Editing a minibinder against a CBS domain-containing protein

The target was a CBS domain-containing protein from Chloroflexota.

Target sequence: MKPLLVRDLMTVGVPTCPADTPLVDLVRTMLERNWEAVVVLDGKDGQAIGVVSQDEIVQAYIRPNARSLTAQDVMSDGVPSIPPDIPVTAAAGIMRDRGVRTLFLMHNAAGIIYPAAYISYWHILRHLAARDESELADLGIAADRQSPIETFKQKRDAARRRVQTRAKE

Starting binder: QESKEEVQERVEKELREIQIELQSIRFNGNALSPEELEELIDKLEKLFIEFVKAMGFDENDESTQHVYDQFESVFNLIFEVIDLAR

Predicted starting complex, target first:
Amino acid sequence: MKPLLVRDLMTVGVPTCPADTPLVDLVRTMLERNWEAVVVLDGKDGQAIGVVSQDEIVQAYIRPNARSLTAQDVMSDGVPSIPPDIPVTAAAGIMRDRGVRTLFLMHNAAGIIYPAAYISYWHILRHLAARDESELADLGIAADRQSPIETFKQKRDAARRRVQTRAKE
Amino acid sequence: QESKEEVQERVEKELREIQIELQSIRFNGNALSPEELEELIDKLEKLFIEFVKAMGFDENDESTQHVYDQFESVFNLIFEVIDLAR
């Protein structure tokens, strides 16, 4: 039996924000979108420089000037990363040992390191609670096996429909 | 006259620039008009066609998969920007 790997359970696509994002605005978006963590990007090159998770927000909340801080002021430096081809049980151990709830798959494109995917406590819970593999079909790199052309067409068409709907309202 | 590598680097750079702009709008800026959103979607389509044309198409090519993921991520940002403008 093959072990379940990070690539089989991860979510492709990572929430990100600019380094100068006001903390209050970031928190509002995280609540609205149910984001547990956000990767902070260098504003010029898009380099990943840190993470704001719920843990960083709580630590910032204790500070008397919390409402005047930015994402860069409160982030943990660096992005905790793992390769996609390790067992999920190993990733869970790393989360525990490092005291983080989210680990990231980072990609290097032309010297710019950016987040491509993530795995978190939520994914661990999803795996533990699943009755069979069909309950996990929405997760992992294989969940997006539809051809990139068809995926692009669907996203493009959906975006155009939403723009048209907004223009009528 | 651009090589495959040059096209990929340019597409990646343009996608990152769009992503940064959308993130700024989401957190700090004003909503985009429907016309501006349509122009952005058209720009993405042009970039996608250029990328596919230059690179050929292989669903299992891990060296290009991250670029396709970038396109999807930018669309997800567009959806969020559209929702915020309401």
């Amino acid at each position: 039996m093959k072990p379940l790997l990070v690539r089989d359970l991860m979510t492709v696509g990572v929430p990100t924000c600019p380094a100068d994002t006001p903390l209050v605005d970031l928190v509002r978006t995280m609540l609205e979108r149910n984001w547990e963590a956000v990767v902070v990007l260098d504003g010029k090159d898009g380099q990943a420089i840190g993470v704001v998770s719920q843990d960083e927000i709580v630590q910032a909340y204790i500070r008397p000037n919390a409402r005047s801080l930015t994402a860069q002021d409160v982030m943990s430096d660096g992005v905790p990363s793992i390769p996609p081809d390790i067992p999920v049980t190993a990733a869970a151990g790393i989360m525990r040992d490092r005291g983080v709830r989210t680990l990231f798959l980072m990609h290097n494109a032309a010297g710019i390191i950016y987040p491509a995917a993530y795995i978190s406590y939520w994914h661990i819970l999803r795996h533990l609670a699943a009755r069979d593999e069909s309950e996990l079909a929405d997760l992992g790199i294989a969940a997006d096996r539809q051809s990139p052309i068809e995926t692009f067409k669907q996203k493009r068409d959906a975006a155009r429909r939403r723009v048209q709907t907004r223009a009528k309202e | 006259q651009e090589s495959k590598e040059e096209v990929q680097e340019r597409v990646e750079k343009e996608l990152r620039e769009i992503q940064i702009e959308l993130q700024s709008i989401r957190f700090n800026g004003n909503a985009l008009s429907p016309e501006e959103l349509e122009e952005l979607i058209d720009k993405l389509e042009k970039l996608f066609i250029e990328f596919v044309k230059a690179m050929g198409f292989d669903e299992n090519d891990e060296s290009t998969q991250h670029v396709y993921d970038q396109f999807e991520s930018v669309f997800n940002l567009i959806f969020e920007v559209i929702d915020l403008a309401r």

All structures and binding outcomes here were computed predictions, and none was measured experimentally.

Trial 1 made the edit I20V in the binder's first helix, which was predicted to be binding-neutral. Isoleucine had only grazed the target's loop residues G43 and G46, and the smaller valine did likewise, so little packing seemed at stake. The starting design remained the parent, the best so far and the base for further edits.

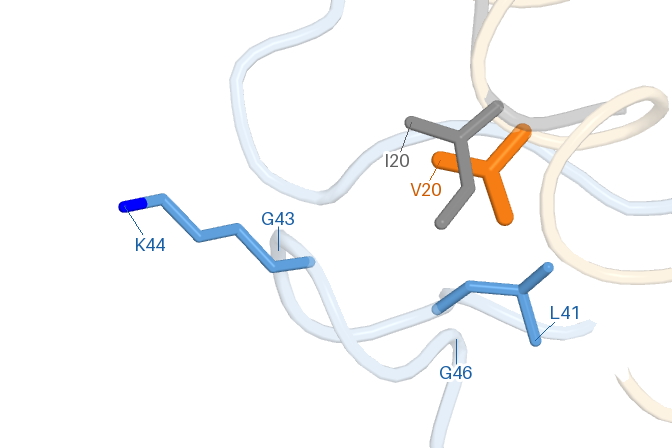
I20V near target L41, G43 and G46, with the old side chain gray, the new one orange and target residues blue. Dashes in these pictures mark polar contacts in a single prediction; the discussion ignores those that don't recur across predictions.

Trial 2 set R16W with E80K against the parent, and predicted binding was indistinguishable. Tryptophan reached target L41, Y114 and P115 and hydrogen-bonded to the backbone of G46, while the charge reversal at binder position 80 removed a salt bridge to target R33. Gain and loss may have cancelled. Neither edit was kept.

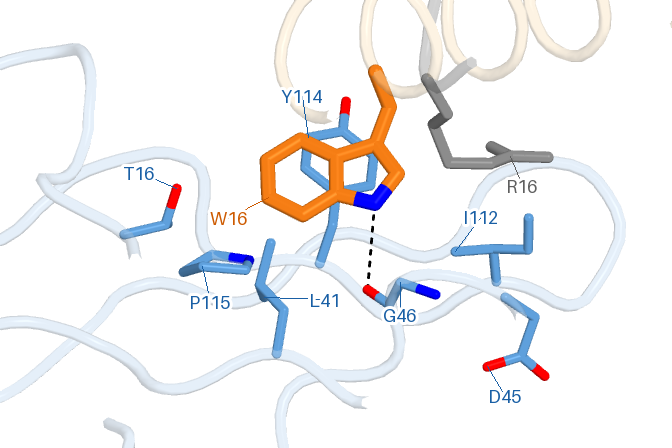
R16W with target L41, G46, Y114 and P115.

In trial 3, the E45L variant seemed, by prediction, to bind less strongly than the parent and was dropped. The glutamate, in the second helix, had lain against target F152 and formed salt bridges with R156 and R160. Leucine cannot pair with arginines, a likely cost, though the variant could not be placed reliably on the target.

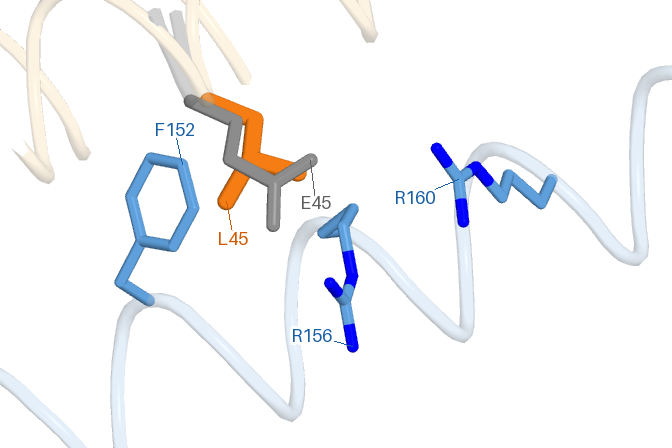
E45L with target F152, R156 and R160.

Trial 4 combined S24N and F57T, which together helped predicted binding and gave a new parent. Asparagine rested on target P18, which serine had only brushed, and threonine kept the loop's contact with target I149. Neither edit could be credited alone.

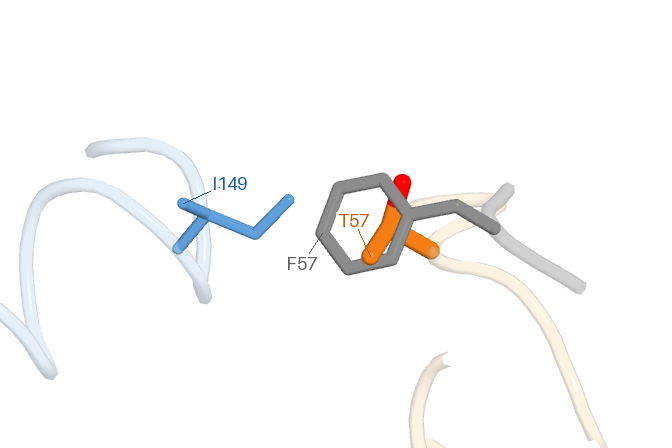
F57T beside target I149, with the old binder laid onto the new pose.

Trial 5 compared I41W plus D42V with the parent, and computed binding was far inferior. Binder I41 had sat against target A159 and R160, and binder D42 had formed a salt bridge with R160. No trustworthy pose emerged, but crowding by tryptophan and loss of the charge were plausible causes. The pair was discarded.

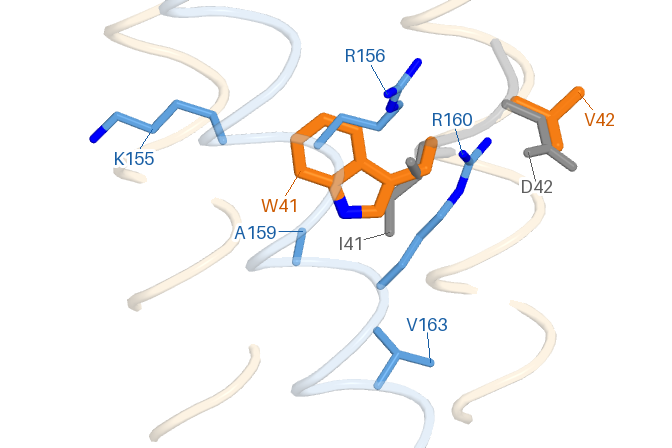
I41W and D42V near target A159 and R160, with the variant laid onto the earlier design's pose.

In trial 6, the D69Y variant was predicted to bind more strongly and became the parent. Aspartate, in the third helix, had touched target V12, whereas tyrosine lay against G13. An aromatic ring may have suited this uncharged stretch of loop better than a carboxylate, although the contacts explained little and a few were lost elsewhere.

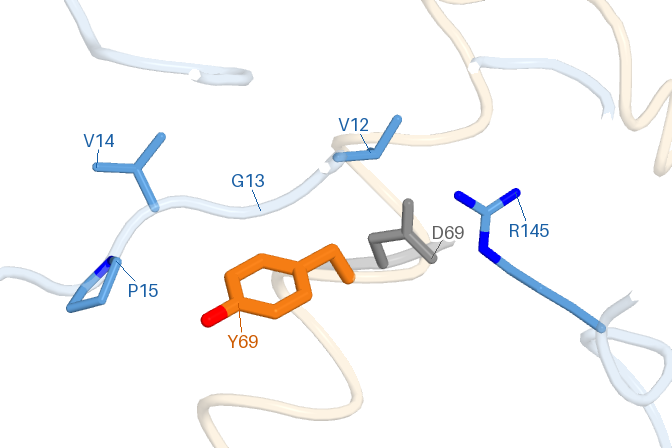
D69Y with target V12, G13 and V14.

Trial 7 paired I41A with E45D, which greatly hindered predicted binding and was not kept. Both edits shortened side chains facing the target helix that carries R156, A159 and R160. Lost packing and reach may have been responsible, but the modelled pose was too uncertain to tell.

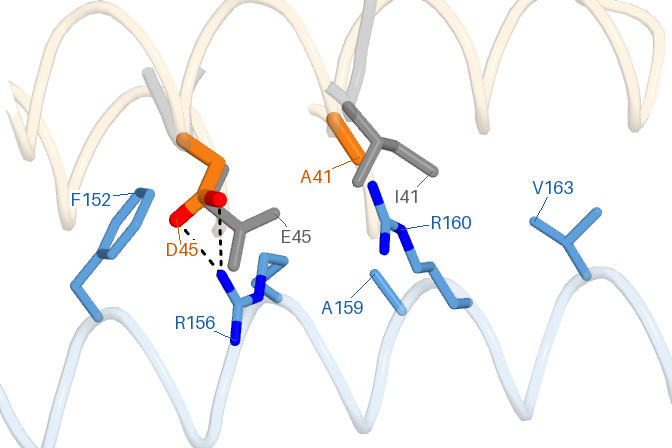
E45D and I41A with target F152, R156, A159 and R160.

Trial 8 tested E45D with F48L, and predicted binding was inferior, so the parent stayed. Aspartate retained the salt bridges to target R156 and R160, suggesting that those pairings alone did not secure the outcome. Leucine still met target F152 but lost I149, as did binder T57.

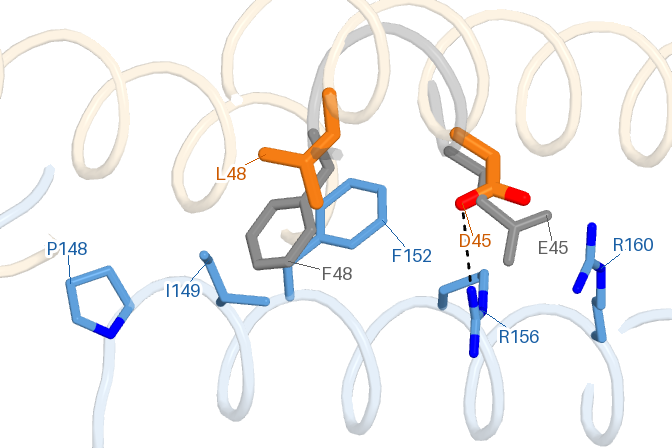
E45D and F48L with target I149, F152, R156 and R160.

In trial 9, the R86Q variant was expected to bind about as strongly as the parent and was left behind. The binder's last residue lost a salt bridge to target E169 and found no lasting replacement. A pairing between two chain ends, which are often mobile, probably contributed little.

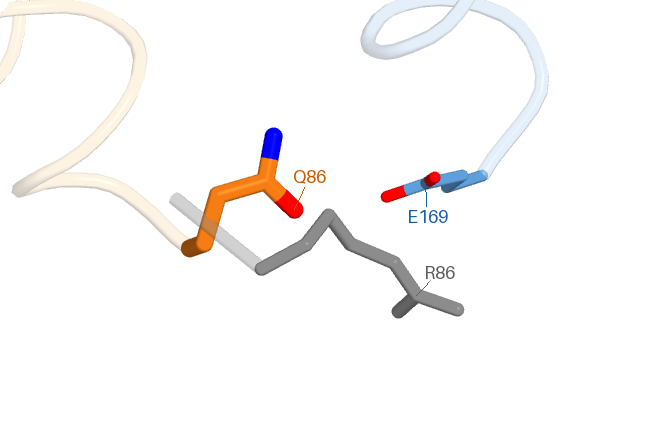
R86Q with target E169.

Trial 10 introduced I41Q and D42W, which hindered predicted binding and were dropped. Glutamine only skimmed target A159 and R160, where isoleucine had packed, and tryptophan gave up the salt bridge to R160. Either loss could have mattered.

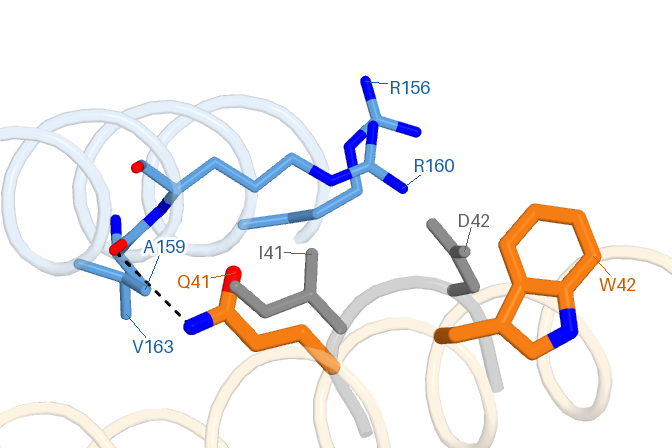
I41Q and D42W with target R156, A159, R160 and V163.

Trial 11 set Q19H with H66Q against the parent, and computed binding was indistinguishable. Histidine at binder position 19 lost a hydrogen bond to target T16, while glutamine at 66 gained hydrogen bonds to the backbone of target G13 and P115. The exchange may have balanced out, and the parent stood.

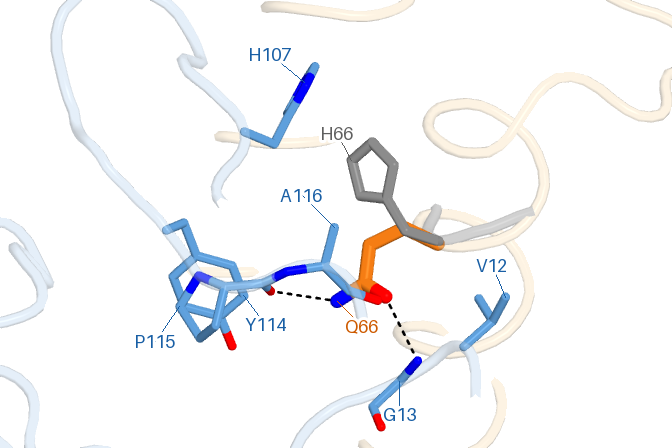
H66Q with target G13, P115 and A116.

In trial 12, the variant with F27W, Q70L and E72I was predicted to bind more strongly and became the parent. Tryptophan kept phenylalanine's contacts with target P18 and T21, extended to C17, L26, T29 and W35, and hydrogen-bonded to the backbone of T16, which a phenyl ring cannot do. Leucine settled against target Y114, and isoleucine met V12 and K155 where glutamate had met T151. Greater nonpolar burial was a plausible reason, with no single edit isolated.

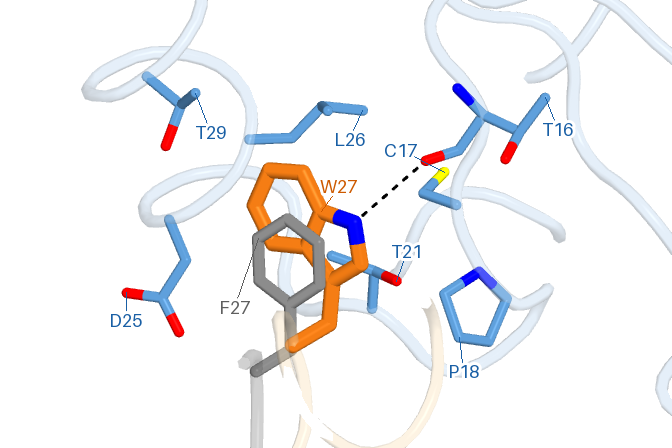
F27W with target T16, C17, P18, T21, L26 and T29.

Trial 13 brought together E12Q, I20N and N76D, which hindered predicted binding and were not kept. Binder position 12 lost its hydrogen bond to target Y114. Binder I20 had by now settled against target G43, D45 and G46, and asparagine gave up that packing. Aspartate at 76 turned a hydrogen bond with target K155 into a salt bridge, apparently without making up for the losses.

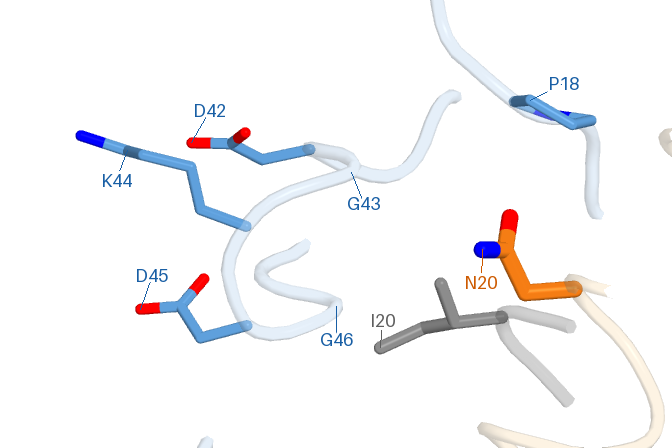
I20N with target P18, G43, D45 and G46.

Trial 14 compared F48V with the parent, and predicted binding was indistinguishable, so the phenylalanine stayed. Valine held target F152 but lost I149, much as leucine had in trial 8. That cast suspicion on E45D in the earlier trial, though the parents differed.

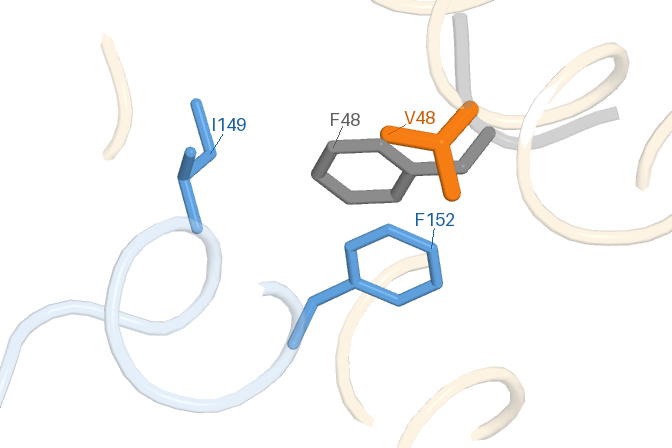
F48V with target I149 and F152.

In trial 15, the variant with P34D and Y68F was expected to bind more strongly and became the parent. Aspartate, at the start of the second helix, kept proline's contact with target A167, reached V163 and formed a salt bridge with R166. Phenylalanine stayed on target P148 and added T151. Either charge pairing or closer packing could have supplied the gain.

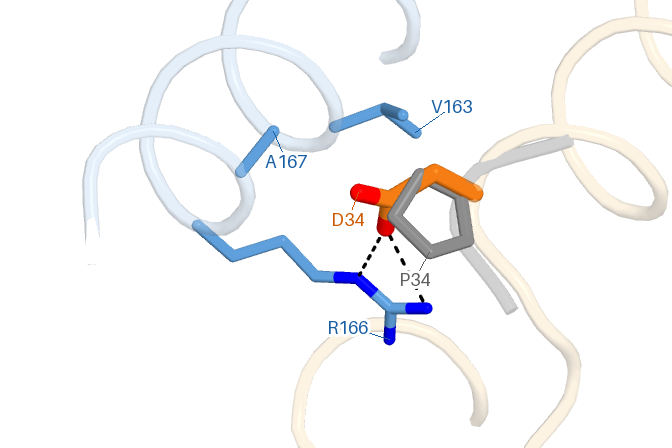
P34D with target V163, R166 and A167.

Trial 16 combined E12Q, L44I and H66E, which greatly hindered predicted binding and were discarded. Isoleucine gained contact with target F152, but binder position 12 again lost its hydrogen bond to target Y114, and position 66 lost one to target H107. Binder R16, Q19 and I20 also shed contacts, suggesting a loosened first helix. E12Q had now appeared in two setbacks, though never alone.

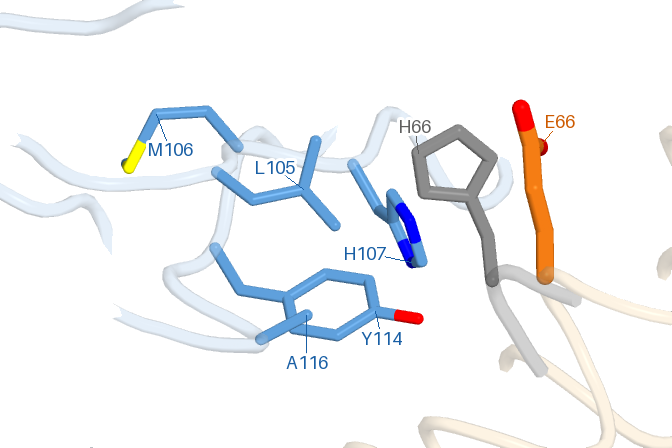
H66E with target L105, H107 and Y114.

Trial 17 set E38V with F75H against the parent, and computed binding was inferior, so neither was kept. Valine largely withdrew from target V163. Histidine kept target F152, K155 and R156 but lost A159, and its smaller, more polar ring probably covered this helix face less well.

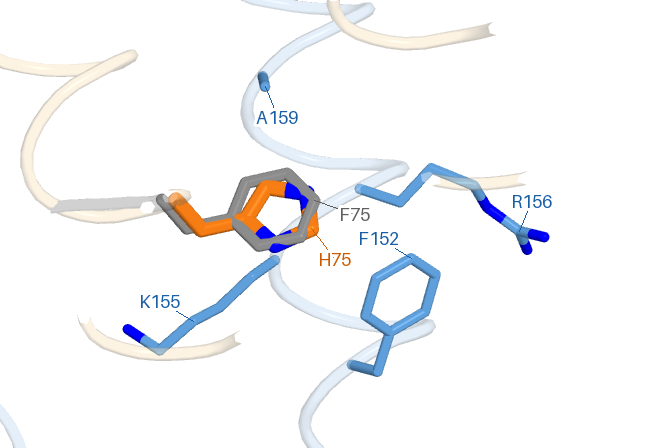
F75H with target F152, K155, R156 and A159.

The best design overall came from trial 15 and carried S24N, F27W, P34D, F57T, Y68F, D69Y, Q70L and E72I. It was predicted to bind far better than the starting design, with a confidently modelled interface.

Final binder: QESKEEVQERVEKELREIQIELQNIRWNGNALSDEELEELIDKLEKLFIEFVKAMGTDENDESTQHVFYLFISVFNLIFEVIDLAR

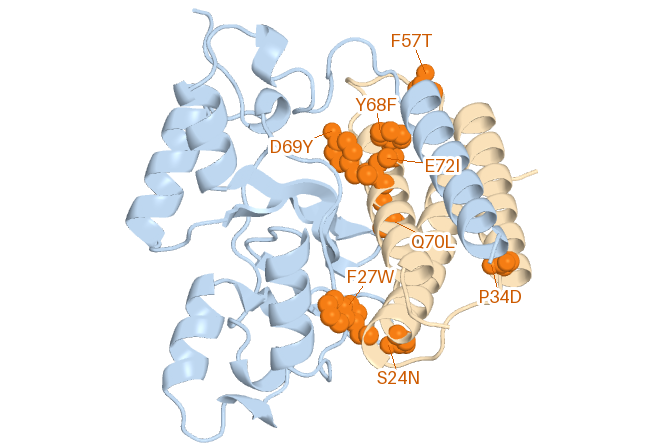
The final complex, with the target pale blue, the binder pale orange and side chains that differ from the start as orange spheres.

The predictions favored a binder that covered the target's helix from I149 to A167 with nonpolar side chains and met its arginines with acids. Binder I41, F71, F75, F79 and I82 supplied much of that packing, while E45, D42 and D34 paired with target R156, R160 and R166. Position 48 tolerated a smaller nonpolar residue.

On the target's loops and strands, the favored design placed a large aromatic at binder position 27, against target C17, P18 and W35, and another at 69, where tyrosine ended up among target M10, V12, L105, A116 and I141. Nonpolar residues at 68, 70 and 72 accompanied predicted gains, and binder E12 and H66 provided hydrogen bonds to target Y114 and H107.

The predictions argued most directly against replacing binder E45 with leucine. With less certainty, because the edits came in groups, they also disfavored shortening E45, changing I41, removing the charge at D42 or E12, and putting polar residues at binder positions 20 or 75.